# Recognizing a helix and a strand on a thioesterase

A tyrosine projects from a helix of 4-hydroxybenzoyl-CoA thioesterase from Actinomycetes, offering both an aromatic ring and a hydroxyl group. Beside it runs a β-strand whose backbone is available for pairing. This surface is the target of a 64-residue minibinder. All structures and binding changes described here come from computational prediction, not from experiment.

Target sequence: MTATTDPGDHFAYRHTVAFAETDLCGTADYVTYMNWQGRCRREFLREAFGLAEEGADGTRLFTLQVDCELLEVVKALDQLSIRMRVADIGHTEFDLVFEYVKEDGEVLVARGRQRVAVMSGPPTAPVPALIPDVLARALALYAAGSRPSAGRQI

Starting binder: GIELSARVLEEPFRDERGEMARIIIDLFSKETGALLQRITITFRRKYLPEPRRPVAAFVRRVLQ

Here is the predicted structure of the unmutated complex.
């Protein structure tokens, strides 16, 4: 096992823990860990495919569920690789699976997961929408290579 | 625009390596009562952040 994986296995977002992201005890809190999931997702959408979370046609990504499991503390100046894969791709929803790795020693310090839904319509009355083809193709690059679960019919 | 309310639960538990905690934050539409988002944070108690600050700050940030 090397520190580098096949680009088709995961998207990696590298982050150096800022001093401002830690408290007086010198460690990051769990809100900060969840913010890093959001940064990783935004970078995936921008760097890989030029996508924004809100398209010109009014399609948007809604985060339905966020999970984070903290395994080890991190401190200022730690260099993290936040590695993202895609799972359970349905017609209107998909999951993002995160591993937070401290690069010194390749130590897994946290795991995360999001359930994300594609929505359209006015912001006050959003409705589920099909995953756009360009997004579906970007997601497929980082899927586990297995078929999605039974898929949601929409 | 949308008015939100929050429900926060903290569930202690143990695994083979020691004491754990799980914080569940549910955000609801005040207008419809529908659950819009669930956030779950699991951590070892030895890594416990300041309990008051992280939960309260997160709820305020989402409700802004």
């Amino acid at each position: 096992m090397t520190a580098t994986t096949d680009p088709g296995d995961h998207f990696a977002y590298r982050h150096t823990v800022a001093f401002a992201e830690t408290d007086l005890c010198g460690t990051a809190d769990y809100v900060t860990y969840m913010n890093w999931q959001g940064r990783c997702r935004r970078e995936f959408l921008r760097e890989a495919f030029g996508l924004a979370e809100e398209g010109a046609d009014g399609t948007r990504l809604f985060t339905l569920q966020v999970d984070c499991e903290l395994l080890e503390v991190v401190k200022a100046l730690d260099q993290l690789s936040i590695r993202m894969r895609v799972a359970d791709i349905g017609h209107t929803e998909f999951d993002l699976v995160f591993e937070y790795v401290k690069e010194d020693g390749e130590v897994l310090v946290a795991r995360g997961r999001q359930r994300v839904a594609v929505m359209s319509g006015p912001p006050t009355a959003p409705v589920p929408a099909l995953i756009p083809d360009v997004l579906a193709r970007a997601l497929a690059l980082y899927a586990a290579g297995s078929r999605p679960s039974a898929g949601r019919q929409i | 625009g949308i008015e939100l309310s929050a429900r926060v639960l903290e569930e202690p538990f143990r695994d083979e390596r020691g004491e754990m905690a799980r914080i569940i934050i549910d955000l609801f539409s005040k207008e419809t009562g529908a659950l819009l988002q669930r956030i779950t944070i699991t951590f070892r108690r030895k890594y416990l952040p300041e309990p008051r600050r992280p939960v309260a700050a997160f709820v305020r940030r989402v409700l802004q």

Initially, Arg38, Thr40 and Thr42 in the binder's third strand form backbone hydrogen bonds with target Leu64, Val66, Cys68 and Leu70. Binder Ile39, Ile41, Pro54 and Phe58 cover the target's helical patch of Tyr30, Val31 and Met34. Each candidate carries mutations in the binder and is compared with the parent sequence, the best design up to that point.

## 1. Met20→Arg/Pro54→Gln

Met20, in the second strand, has no lasting contact with the target, while Pro54, in the helix, rests on target Tyr30. Computed binding goes up, and this candidate becomes the parent sequence.

Arg20 forms a salt bridge with target Glu69. Gln54 lies against target Asp29 and Tyr30 and hydrogen-bonds with the tyrosine, including its backbone. Either set of polar contacts could explain the gain.

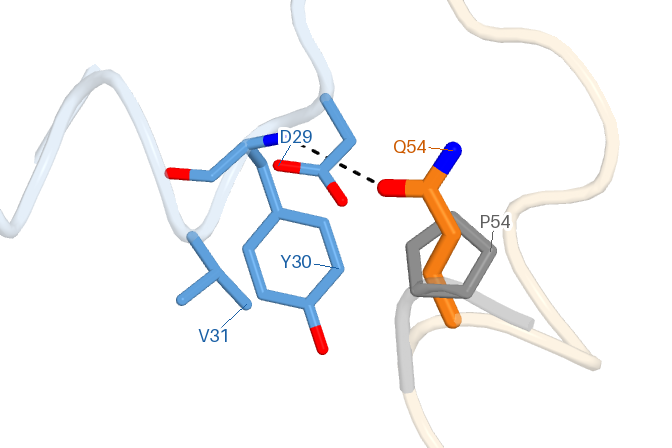
Pro54→Gln beside target Asp29, Tyr30 and Val31, with the old side chain gray, the new one orange and target residues blue. Dashes in these pictures mark polar contacts in a single prediction; only those that persist from model to model count as bonds in the text.

## 2. Phe43→Leu

Phe43, in the third strand, leans on target Leu70. With leucine, computed binding is essentially unchanged, and the parent sequence stays.

The smaller side chain only grazes Leu70, and backbone hydrogen bonds from binder Gln54 and Val55 to target Tyr30 disappear. These contacts seem dispensable here.

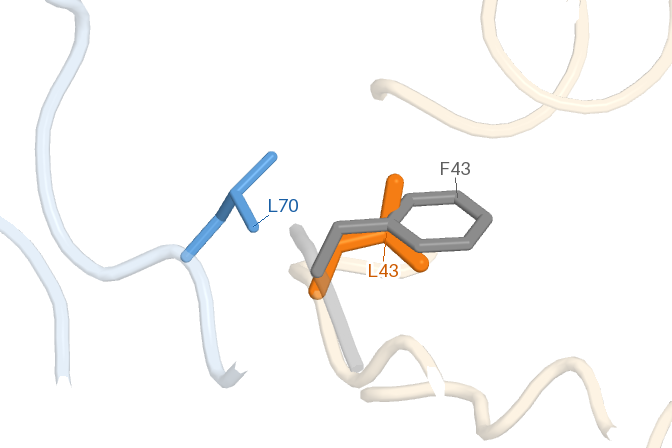
Phe43→Leu next to target Leu70.

## 3. Thr40→Phe/Ile41→Glu

Thr40 pairs with the target strand and also hydrogen-bonds to its Asp67, while Ile41 sits against target Tyr30 and Met34. Computed binding goes down sharply, and the candidate is discarded.

No reliable bound arrangement is predicted. Burying a carboxylate against a hydrophobic patch is probably costly, although replacing the threonine may also hurt.

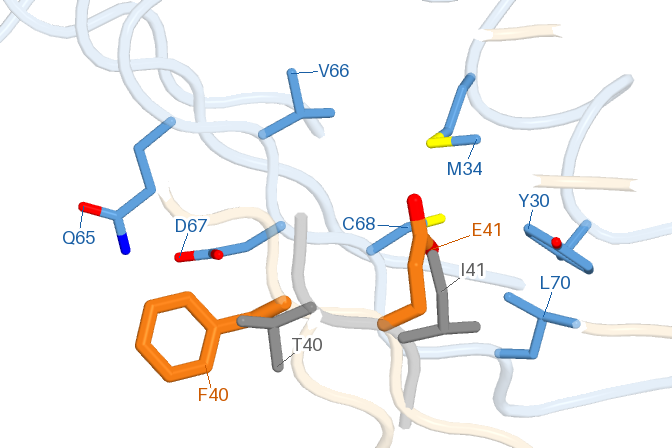
Thr40→Phe/Ile41→Glu laid onto the parent's pose, with target Tyr30, Met34 and strand residues including Asp67.

## 4. Gln37→Arg

Gln37, in the third strand, hydrogen-bonds to the backbone of target Thr63. Arginine sends computed binding down and is not kept.

The new residue makes the same bond, so the contacts do not explain the loss. A charged group may be harder to accommodate here than a neutral one.

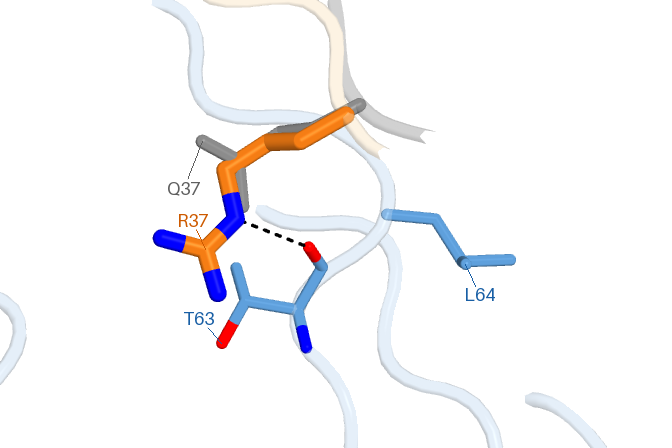
Gln37→Arg near target Thr63 and Leu64.

## 5. Leu48→Ser/Gln54→Asp

Both original residues belong to the binder's helix and touch target Tyr30, with Gln54 also reaching Asp29. The result is a large drop in computed binding, and neither mutation is retained.

Ser48 makes no persistent contact. Asp54 stays on Tyr30 but loses the Asp29 contact and the bond to the tyrosine's backbone. Thinner cover for the ring and the loss of an amide donor are both plausible causes.

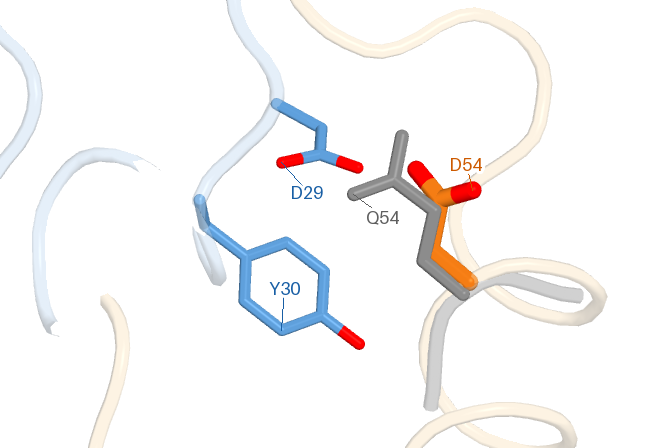
Gln54→Asp alongside target Asp29 and Tyr30.

## 6. Arg61→Lys

Arg61, late in the helix, only brushes target Val31. Computed binding holds about level, leaving the parent sequence in place.

Lys61 has no stable partner on the target. Exchanging one positive side chain for another apparently matters little at this margin.

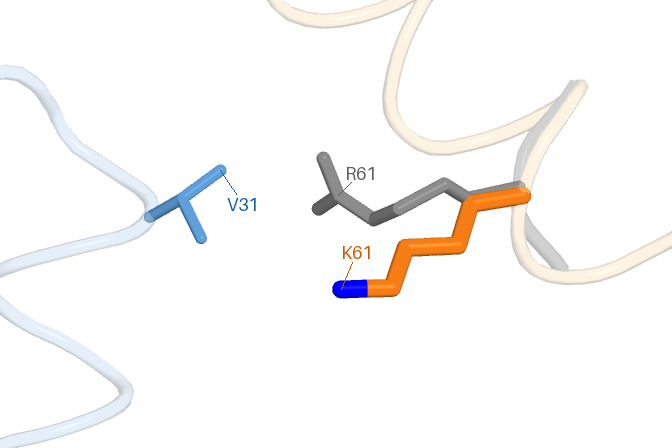
Arg61→Lys with target Val31.

## 7. Ile41→Asp/Phe58→Tyr

Ile41 contacts target Tyr30 and Met34, and Phe58, in the helix, covers target Val31. Computed binding falls steeply, so the pair is dropped.

The prediction settles on no dependable complex. As in candidate 3, an acid at position 41 is a likely culprit, but its effect cannot be separated from that of the added hydroxyl at 58.

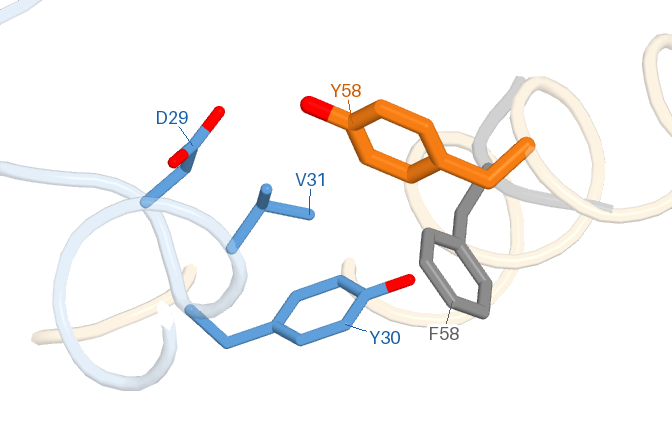
Phe58→Tyr laid onto the parent's pose, near target Asp29, Tyr30 and Val31.

## 8. Gln37→Gly

This mutation removes the side chain that bonds to the backbone of target Thr63. Computed binding goes far down, and glycine is rejected.

Gly37 makes only glancing contact with target Leu64. Glycine offers little surface for packing, and its flexibility may loosen the pairing strand.

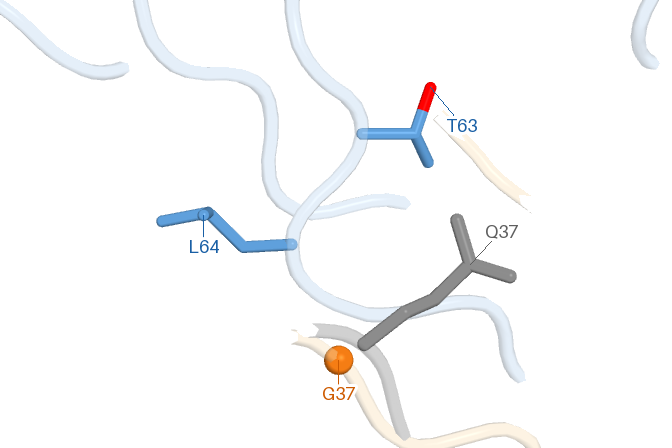
Gln37→Gly opposite target Thr63 and Leu64.

## 9. Thr40→Trp/Arg44→Lys

Thr40 bonds with target Val66, Asp67 and Cys68, while Arg44, farther along the strand, forms a salt bridge with target Glu72. Together the mutations bring computed binding down heavily, and both are set aside.

The binder's placement becomes uncertain. Because lysine preserves the charge, suspicion falls mainly on the tryptophan, though no candidate tests an aromatic residue at 40 alone.

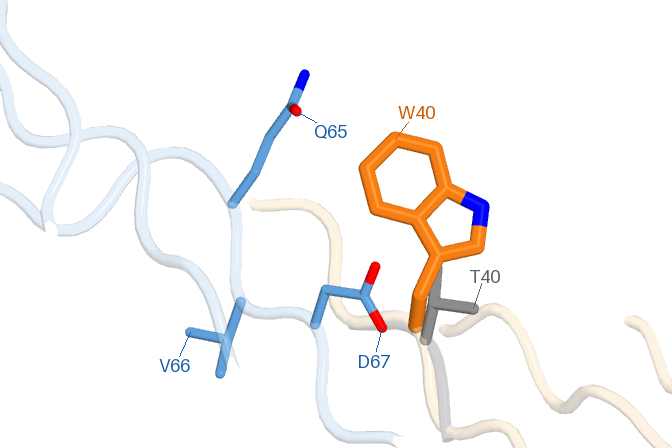
Thr40→Trp with target Gln65, Val66 and Asp67.

## 10. Ile2→Met/Ile41→Leu

Ile2, in a loop, scarcely reaches target Pro123, whereas Ile41 lies on target Tyr30 and Met34. There is no appreciable change in computed binding, and the parent sequence stands.

Met2 makes no regular contact. Leu41 keeps Tyr30 and trades Met34 for target Cys68 and Leu70, suggesting that hydrophobic character matters more here than exact shape.

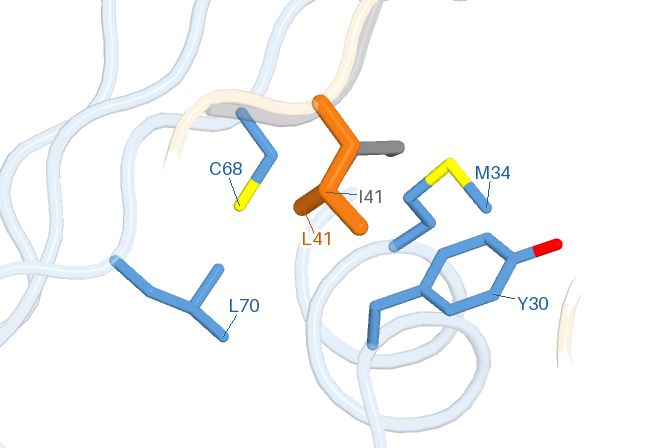
Ile41→Leu among target Tyr30, Met34, Cys68 and Leu70.

## 11. Gln37→Leu/Thr42→Trp

Gln37 bonds to target Thr63. Thr42 pairs with target Cys68 and Leu70 and rests against Glu69. Computed binding goes down markedly, and the candidate is not adopted.

Leu37 packs along target Thr63, Leu64 and Gln65. Trp42 preserves the pairing and touches target Asp67 and Glu69, while binder Arg17 leaves target Leu71. The contacts give no clear cause, although a bulky ring may sit poorly between two acids.

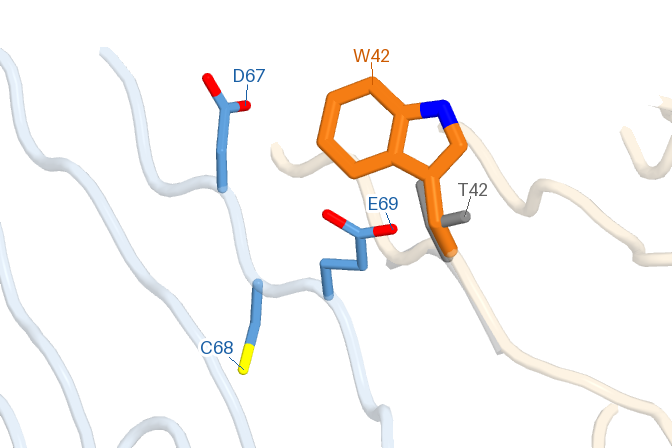
Thr42→Trp facing target Asp67, Cys68 and Glu69.

## 12. Arg38→Gln/Thr42→Met

Arg38 pairs through its backbone with target Leu64 and Val66, as Thr42 does with Cys68 and Leu70. A large fall in computed binding rules this candidate out.

The pairing survives, Gln38 adds a hydrogen bond to target Gln65, and Met42 still touches Glu69, but binder Val55 loses its backbone bond to target Tyr30. That bond also vanishes harmlessly in candidate 2, so the cost may lie in removing a positive charge or a strand-favoring threonine.

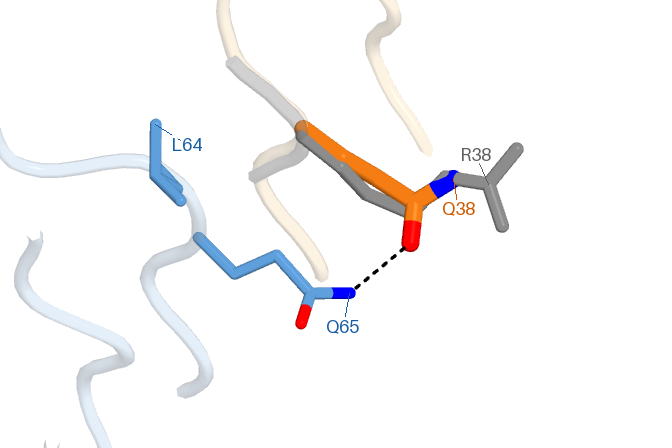
Arg38→Gln beside target Leu64 and Gln65.

## 13. Thr42→Lys

Here Thr42, which lies against target Glu69, changes alone. Computed binding goes down, so threonine remains.

Lys42 keeps the backbone bonds and touches Glu69 without forming a salt bridge; binder Arg17 forms one instead. With candidates 11 and 12, this suggests that a short, β-branched side chain suits the position better than a long one.

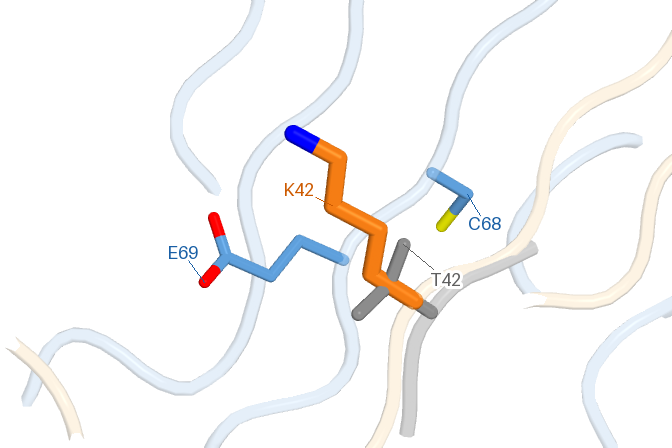
Thr42→Lys next to target Cys68 and Glu69.

## 14. Ile25→Tyr

Ile25, in the second strand, makes only marginal contact with target Tyr30. Tyrosine drives computed binding far down and is not carried forward.

Tyr25 has no consistent target contact, so the interface offers little explanation. The larger ring may disturb the binder's own packing.

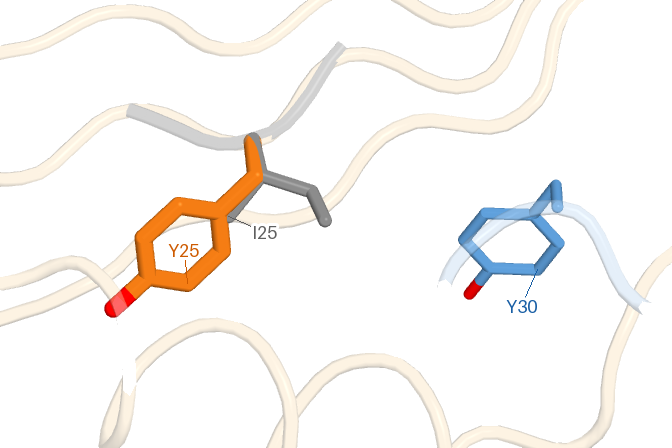
Ile25→Tyr with target Tyr30.

## 15. Gln37→Leu/Pro51→Met

Gln37 bonds to the backbone of target Thr63, while Pro51, in the helix, has no sustained target contact. Computed binding goes up strongly, and both mutations enter the parent sequence.

Leu37 again lies along target Thr63, Leu64 and Gln65, and Met51 reaches target Tyr30, as does binder Phe58. Added nonpolar packing presumably outweighs the loss of backbone bonds from Gln54 and Val55 to Tyr30, and the approach of binder Glu50 to the like-charged target Asp23. Neither mutation can be credited alone, but the contrast with candidate 11 implicates Trp42 in that earlier loss.

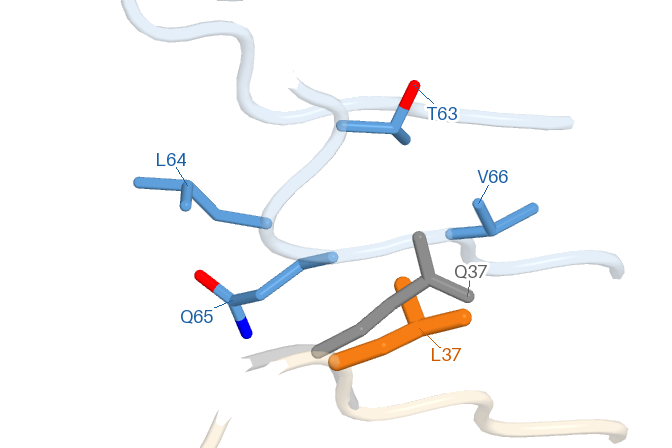
Gln37→Leu along target Thr63, Leu64, Gln65 and Val66.

## 16. Val55→Thr

Val55, in the helix, presses against target Tyr30. With threonine, computed binding goes up, and the mutation is kept.

Thr55 hydrogen-bonds to Tyr30. Meanwhile binder Ile41 gains contact with target Leu70, and Phe58 leaves the tyrosine. Threonine resembles valine in shape, so the likely benefit is a polar partner for Tyr30 without extra bulk.

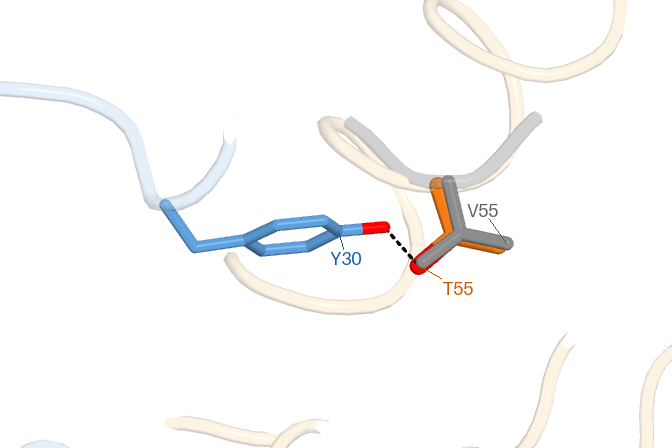
Val55→Thr beside target Tyr30.

## The resulting design and its lessons

Candidate 16 is the best overall, with predicted binding far above that of the starting binder. It carries Met20→Arg/Gln37→Leu/Pro51→Met/Pro54→Gln/Val55→Thr.

Final binder: GIELSARVLEEPFRDERGERARIIIDLFSKETGALLLRITITFRRKYLPEMRRQTAAFVRRVLQ

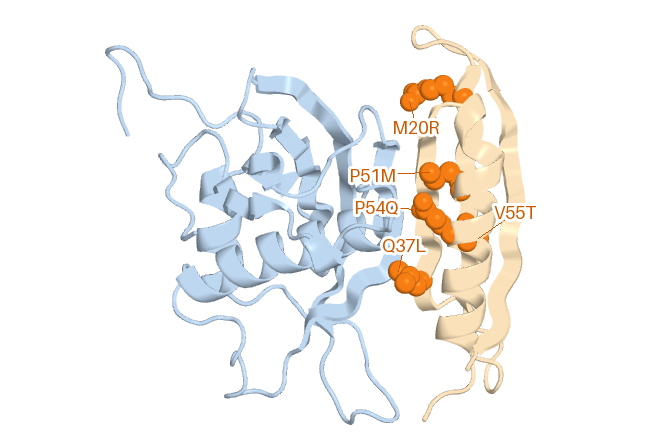
The final complex, with the target pale blue, the binder pale orange and side chains that differ from the start as orange spheres.

The predictions favor a binder that pairs positions 38, 40 and 42 with the target strand from Leu64 to Leu70, keeping compact threonines at 40 and 42. The alternating positions are hydrophobic: Leu37 meets target Thr63 through Gln65, Ile39 meets Met34, and isoleucine or leucine at 41 meets Tyr30. Binder Arg20 complements target Glu69.

Around target Tyr30, the favored helix combines nonpolar cover from Met51 with neutral hydrogen bonding from Gln54 and Thr55, while Phe58 covers target Val31. Conservative changes at binder positions 2, 43 and 61 appear to matter little.

The predictions disfavor glycine or arginine at 37, lysine at 42 and tyrosine at 25. Less directly, paired mutations argue against acids at 41, aromatic rings at 40, other large residues at 42, and serine at 48 combined with aspartate at 54.